The target is the tRNA threonylcarbamoyladenosine biosynthesis protein TsaE from Rhodobacterales.

Target sequence: MCSRSVSLTLSSSDETASLARHIAPLLTAGDVLLLDGPIGAGKSFFARTLILDLLPVPEDIPSPTFTLVQIYDAPDFEIWHCDLYRLSTPYEVQELGIEDAFQDAVCLIEWPDRLGDLTPPDALTLALSLTDMPGERNAVITATDPKWFPLLESLDV

Starting minibinder sequence: QRELIISEDEENKWAYLIFIMELEGPGGGKRRYIFYLKIKFENLDDEEVEELLEEIFEAWEENDLEKFEELFERLYELLEELEEEEQ

Here is the predicted structure of the unmutated complex.
């Protein structure tokens, strides 16, 4: 099984938003995005931008700071936005129904290492990191499942 | 759909609380929020923790997200302080 990756430099938050909006229309139920990176790398901004692109009414909706999971009703599927930073055992993942969402919803998972063995092998990984330039981010987008390869090719020019 | 899940890890002396709140968005769609908290058994008897949990339960029952979040943050800060003192 072959992994493919594309590396991008995102010069500003506008470019992070453009990436989110590029990916959003390609998603369907069963798609999982793993959002990796340190605090402040733009994971939540990416996720929020992607979600708002998929919602029929592009309005601000409260996003509580201490939420583990937010579930949005998009027209064709639910979107599960999970921040697993505070997760301490895999038991909570099972109680929340997150595994079922991997098959039935679009899932955006921050701090995905907390999934351990529950990590879907067909997920797309977006790894964001800071650079020395203010506002700039590096993005590495990785997949092993062929369903993502057209997306990766569209980004690799 | 409002739910509360409480479970215990007797071996490691932790209580786990999962609060689920459902609100209606401006466009008529539903948004569900899942909040997670873990508390050491020894801290469940702390008077300040008990008082905050009671207020949190009330805000959760009333579906008052803004008040719930404020109280939840205060409880997180208190629990962090209690755990630091134990080290």

All structures and effects described here came from computation, and none was measured in an experiment.

Round 1 made R32Y/E69M in the binder. Arg32, on strand 3, paired backbones with target Ile71 and formed a salt bridge with Glu78; Glu69, on helix 2, met target Pro64 and the Thr65 backbone. The variant was predicted to stick about as well as its parent, the starting design, which was retained. Tyr32 lost the salt bridge but kept the pairing, which probably mattered more. Met69 only grazed Thr65.

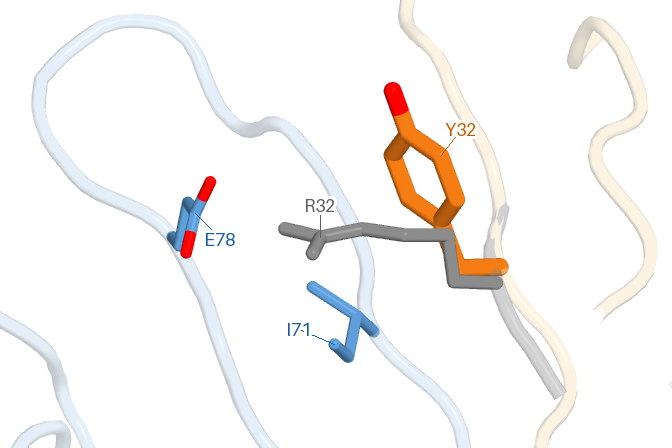
R32Y is shown near target Ile71 and Glu78, with the old side chain gray, the new one orange and target residues blue. Here and below, any dashes link polar atoms that lie close in one sampled model; some don't hold up in repeat predictions, and the text doesn't count them.

Round 2 tried Y36M/E69D. Tyr36, on strand 3, lay against target Leu68 and hydrogen-bonded to Glu92, while Glu69 bonded to the Thr65 backbone. As modeled, the pair appeared to enhance binding, and it became the parent. Met36 still touched Glu92, and Asp69 bonded to the backbones of both Thr65 and Phe66. The shorter carboxylate may fit this target loop better, though neither mutation was tested alone.

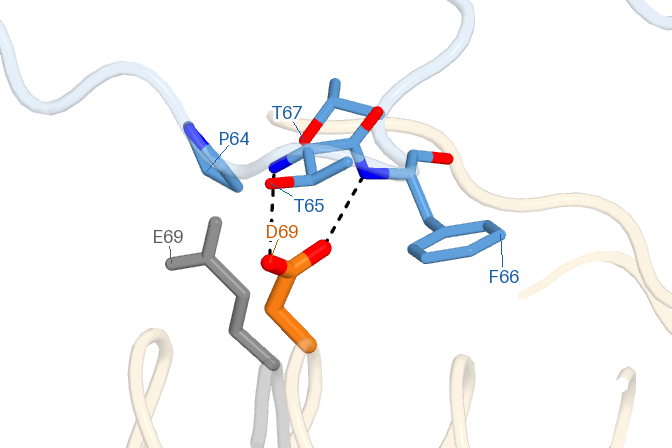
E69D is shown beside target Pro64, Thr65, Phe66 and Thr67.

Round 3 introduced R31H/Y33M on strand 3. Arg31 formed a salt bridge with target Glu59 and touched Ile61 and Tyr72; Tyr33 covered Pro64, Thr67 and Gln70. Predicted binding strength persisted, and the parent stayed. His31 retained only Tyr72, while Met33 kept the tyrosine's partners and added Pro62, suggesting that a flexible nonpolar chain could replace the ring.

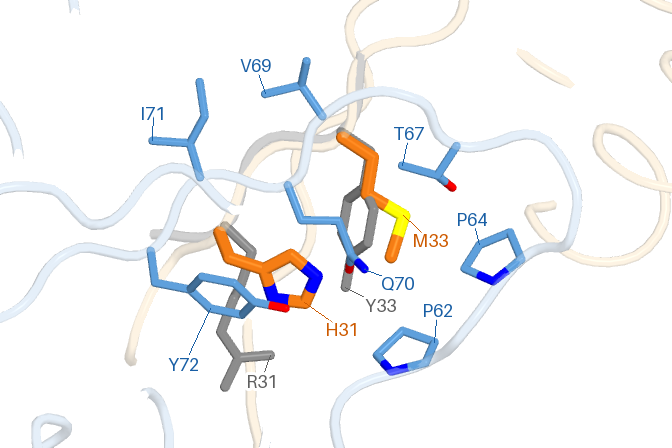
R31H/Y33M is shown with target Pro62, Pro64, Thr67, Gln70 and Tyr72.

In round 4, P26T/R31Q replaced a loop proline that rested on target Glu59 and the arginine that bridged to it. Judged against the parent, the computed hold was firmer, and both mutations were kept. Thr26 and Gln31 hydrogen-bonded to the target's Asp60 backbone, and the binder backbone at Thr26, Gly27 and Gly29 bonded to Glu59. Removing proline frees a backbone NH, which may have helped the loop grip this acidic stretch.

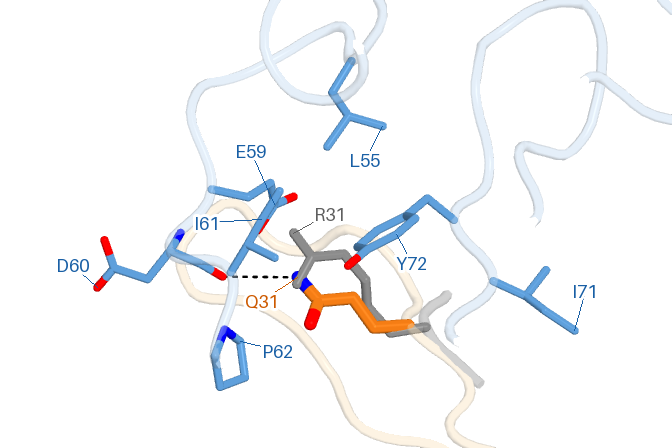
R31Q is shown near target Glu59, Asp60, Ile61 and Tyr72.

Round 5 tested G25K/R32I. Gly25, on strand 2, skimmed target Glu59, and Arg32 held Ile71 and Glu78. The variant was expected to stick as well as the parent and was not adopted. Lys25 only brushed Glu59 and Asp73. Ile32 preserved the backbone pairing with Ile71, again suggesting that the Glu78 salt bridge was dispensable.

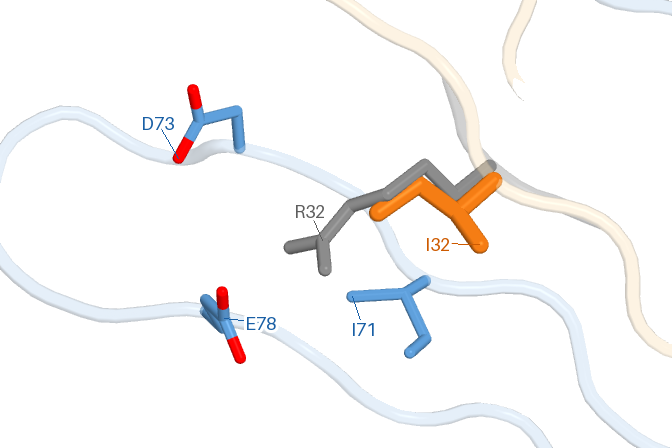
R32I is shown with target Ile71, Asp73 and Glu78.

Round 6 made G27A/M36R. Gly27 bonded through its backbone to target Glu59, and Met36 lay among Leu68, Glu92 and Leu96. In the model this appeared to impair binding, so it was dropped. Ala27 kept its bond and reached Val57. Arg36 gained a salt bridge with Glu92 but lost Leu96, and binder Tyr16 and Ile18 lost contacts with that target helix. A charge may sit poorly beside the leucines, although the alanine could also have been responsible.

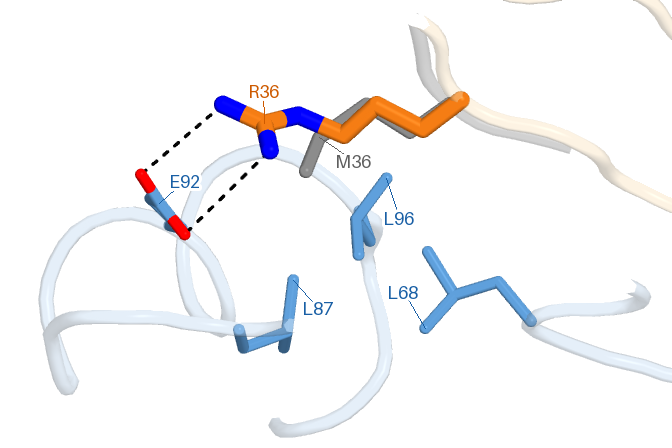
M36R is shown among target Leu68, Leu87, Glu92 and Leu96.

Round 7 brought Y33G/I34P to strand 3. Tyr33 spanned target Pro62, Pro64, Thr67 and Gln70, and Ile34 paired backbones with Leu68 and Val69. Predicted binding strength shrank drastically, and the variant was discarded. No reliable bound arrangement emerged. Proline lacks the NH needed for strand pairing and glycine offers no side chain for packing, so together they probably dismantled the center of the interface.

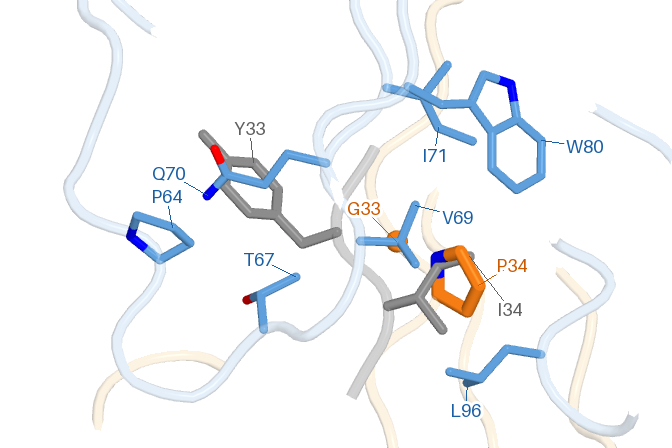
Y33G/I34P is shown with target Pro64, Thr67, Val69 and Gln70.

Round 8 tried E8V/Q31G. Glu8, on strand 1, grazed target Tyr91; Gln31 bonded to the Asp60 backbone and leaned on Tyr72. The modeled hold was looser than the parent's, and the pair was set aside. Val8 made no lasting contact, Gly31 only brushed Ile71, and binder Thr26 and Gly27 lost their bonds to Glu59. A side chain at position 31 may help steady the neighboring loop.

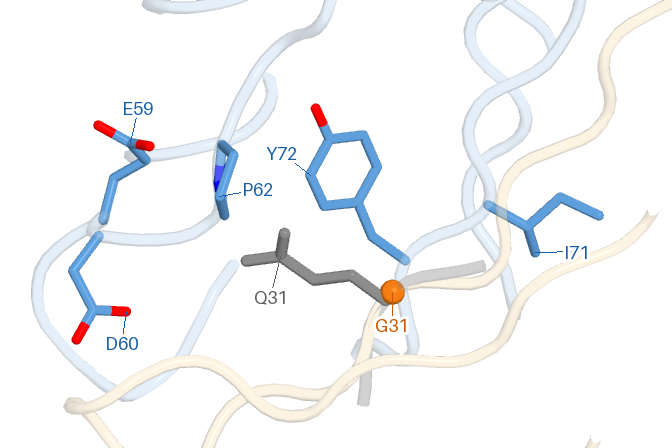
Q31G is shown near target Glu59, Asp60, Ile71 and Tyr72.

Round 9 introduced S7F/T26S. Ser7, on strand 1, hydrogen-bonded to target Glu95, and Thr26 engaged Glu59 and Asp60. The variant was predicted to stick as well as the parent, which remained in place. Phe7 rested against Glu95 without the bond. Ser26 reproduced the threonine's contacts, so the methyl group seemed unnecessary.

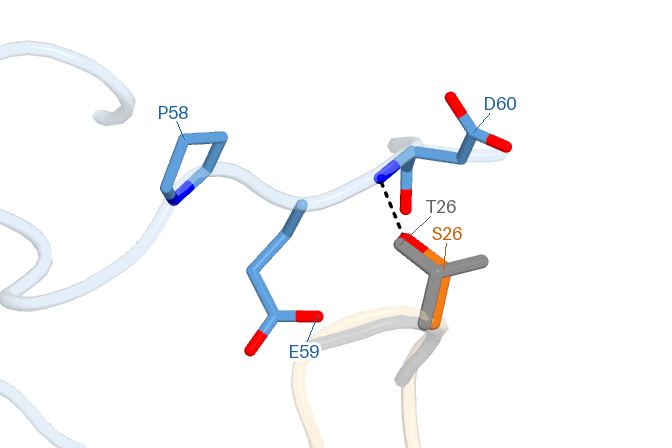
T26S is shown beside target Pro58, Glu59 and Asp60.

In round 10, M36F/L65P changed the methionine lying against target Leu68, Glu92 and Leu96, and a helix 2 leucine touching Pro62 and Pro64. The modeled effect was weaker binding, and neither mutation was kept. Phe36 retained its partners and added Leu87, but Pro65 scarcely reached Pro64, and binder Phe35 lost that contact. Proline may have disturbed the helix, leaving the effect of Phe36 uncertain.

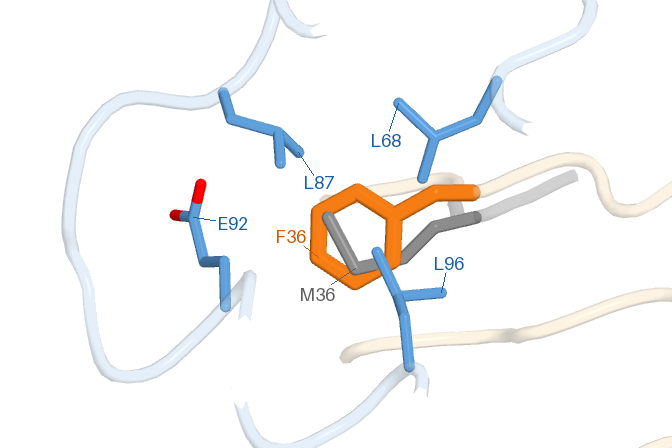
M36F is shown among target Leu68, Leu87, Glu92 and Leu96.

Round 11 tested Q1G/K30R. Gln1 had no steady partner, and Lys30, on strand 3, lightly touched target Ile71, Tyr72 and Asp73. Computed binding strength grew, making this the new parent. Arg30 formed salt bridges with Asp73 and Glu78, and binder Arg32 gained one with Asp73. Arginine's broad charged head probably suited these acids, since Gly1 still made no lasting contact.

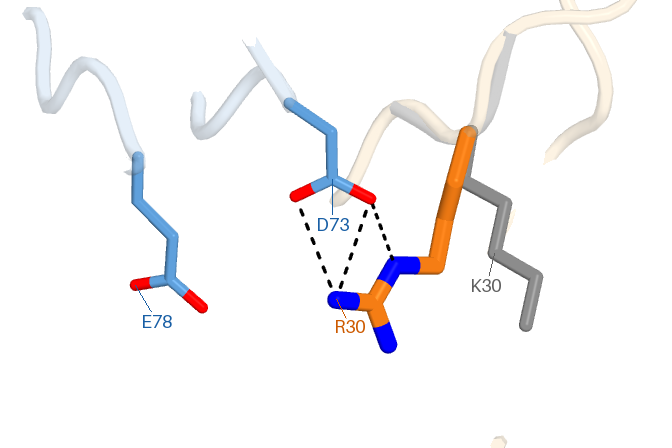
K30R is shown with target Asp73 and Glu78.

Round 12 made I34E/F35I on strand 3. Ile34 paired with target Leu68 and Val69, its side chain against the valine, while Phe35 contacted Pro64, Phe66 and Thr67. The predicted hold was looser, and the parent stayed. Glu34 kept the pairing, but Ile35 missed Pro64 and binder Arg30 lost its salt bridges. Placing a charge against a nonpolar surface, losing the ring, or both could explain the decline.

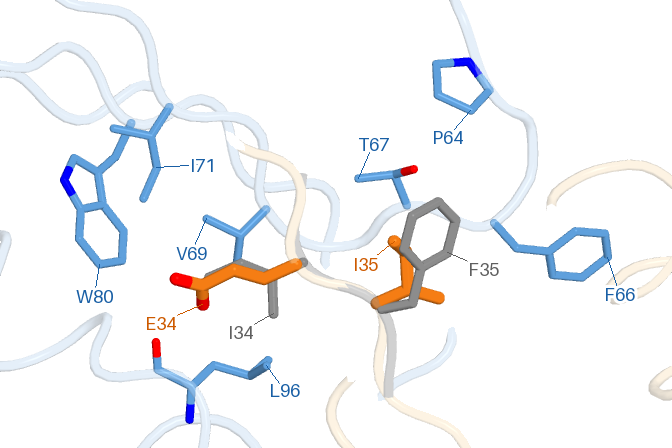
I34E/F35I is shown with target Pro64, Phe66, Thr67 and Val69.

Round 13 tried K38R/F72V. Lys38, on strand 3, formed a salt bridge with target Glu92, and Phe72, on helix 2, touched Phe66. The variant was expected to stick as well as the parent and was not carried forward. Arg38 kept the bridge and added a hydrogen bond to Ser88. Val72 still reached Phe66, so both substitutes apparently did much the same job.

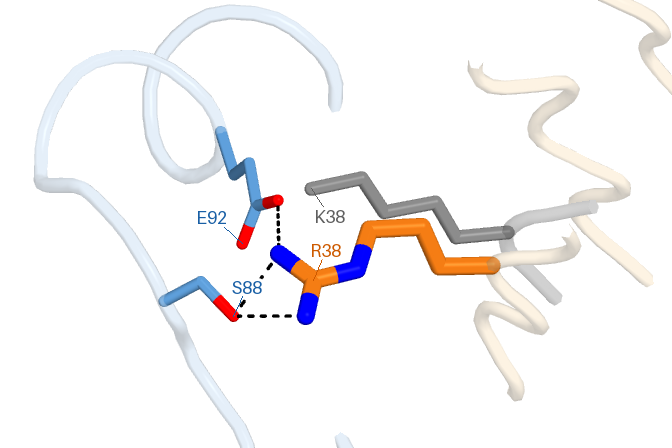
K38R is shown near target Ser88 and Glu92.

Round 14 introduced M21L/L23R on strand 2, where neither residue had a steady target contact. The modeled pair appeared to enhance binding and became the parent. Leu21 remained out of contact, but Arg23 formed a salt bridge with target Asp60 and lay against Pro62, while binder Thr26 gained bonds to Asp60. The long, positive side chain likely helped by reaching an acid that leucine could not engage.

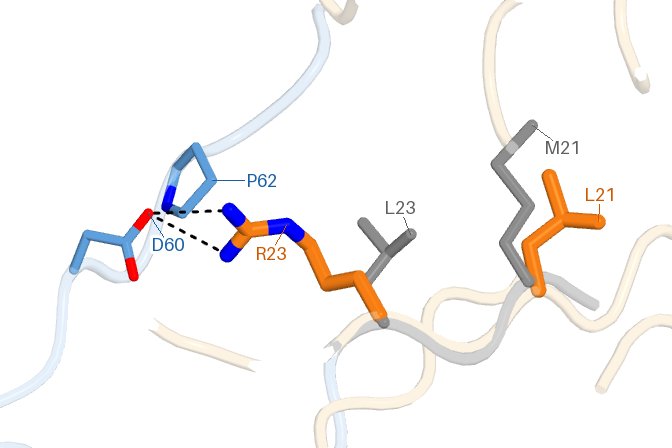
M21L/L23R is shown with target Asp60 and Pro62.

In round 15, S7T/A15T altered the serine bonded to target Glu95 and a strand 2 alanine with no steady partner. Predicted binding strength persisted, leaving the parent unchanged. Thr7 only skimmed Glu95 and Thr15 found no partner, so the serine's hydrogen bond seemed to contribute little.

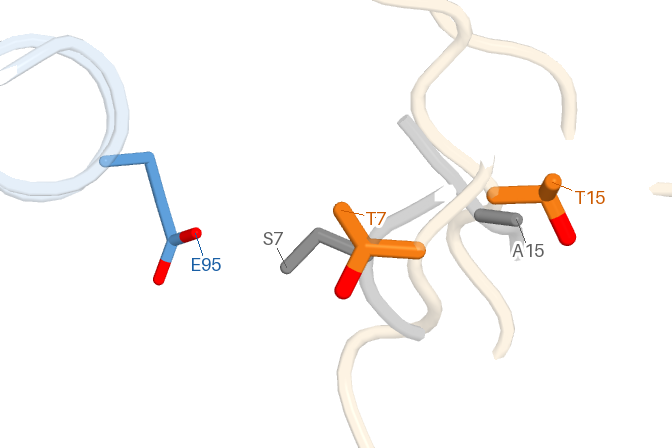
S7T/A15T is shown with target Glu95.

Round 16 tested K67R/Y76H on helix 2. Lys67 made no lasting target contact, and Tyr76 rested on Phe66. The computed hold was neither firmer nor looser, and the parent was retained. Arg67 stayed out of contact, while His76 still met Phe66, where a smaller ring apparently sufficed.

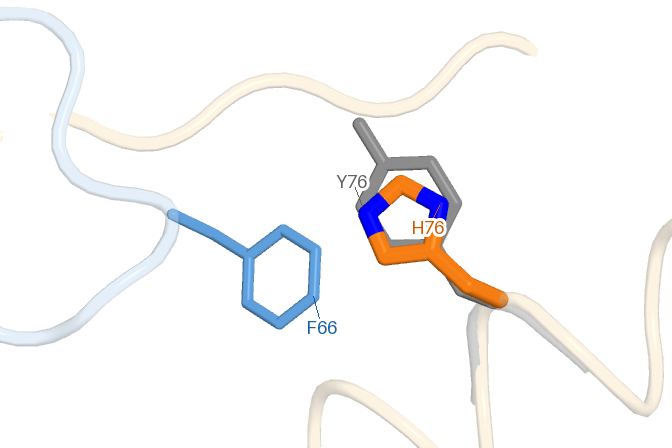
Y76H is shown beside target Phe66.

Round 17 made S7T/E48R. Ser7 bonded to target Glu95, and Glu48, on helix 1, had no steady partner. The variant was predicted to stick as well as the parent and was not adopted. Thr7 brushed Tyr91 and Glu95, and the charge reversal at position 48 probably lay too far from the target to matter.

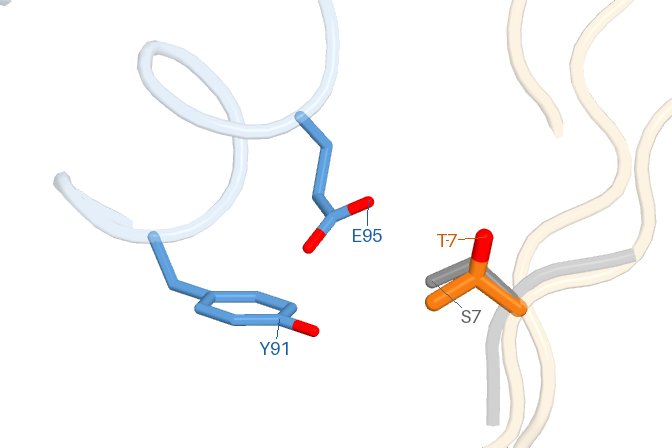
S7T is shown near target Tyr91 and Glu95.

The best design came from round 14 and carried Q1G/M21L/L23R/P26T/K30R/R31Q/Y36M/E69D. It was predicted to bind far better than the starting design, with a confidently modeled interface.

Final sequence: GRELIISEDEENKWAYLIFILEREGTGGGRQRYIFMLKIKFENLDDEEVEELLEEIFEAWEENDLEKFDELFERLYELLEELEEEEQ

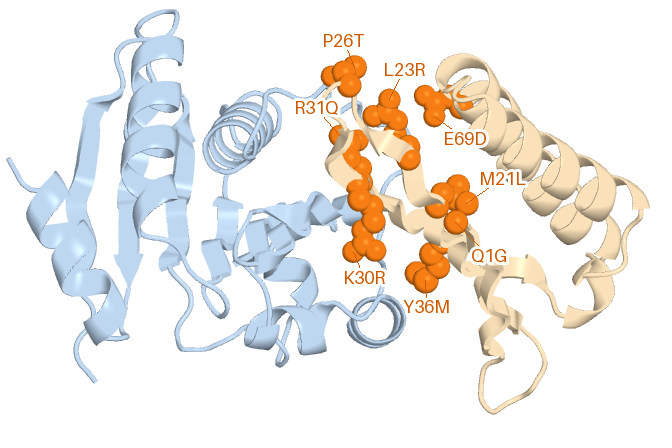
The final complex is shown with the target pale blue, the binder pale orange and side chains that differ from the start as orange spheres.

For this target, the predictions favor a binder strand whose positions 32 and 34 pair backbones with target Leu68, Val69 and Ile71. The side chain at 32 can vary, while the best design has isoleucine at 34, tyrosine at 33 (methionine also served), phenylalanine at 35 and methionine at 36. Around the target's Pro62 to Phe66 loop, the models favor leucine at binder position 65, aspartate at 69 to meet the backbone, and nonpolar or ring side chains at 72 and 76. For the target's acidic Glu59, Asp60, Asp73 and Glu78, they favor arginine at 23 and 30, threonine or serine at 26, and glutamine at 31.

The predictions argue against proline in the paired strand or helix 2, glycine at 31 or 33, and charges at 34 or 36 beside the target's nonpolar residues. Each of these preferences is an inference from mutations made in pairs.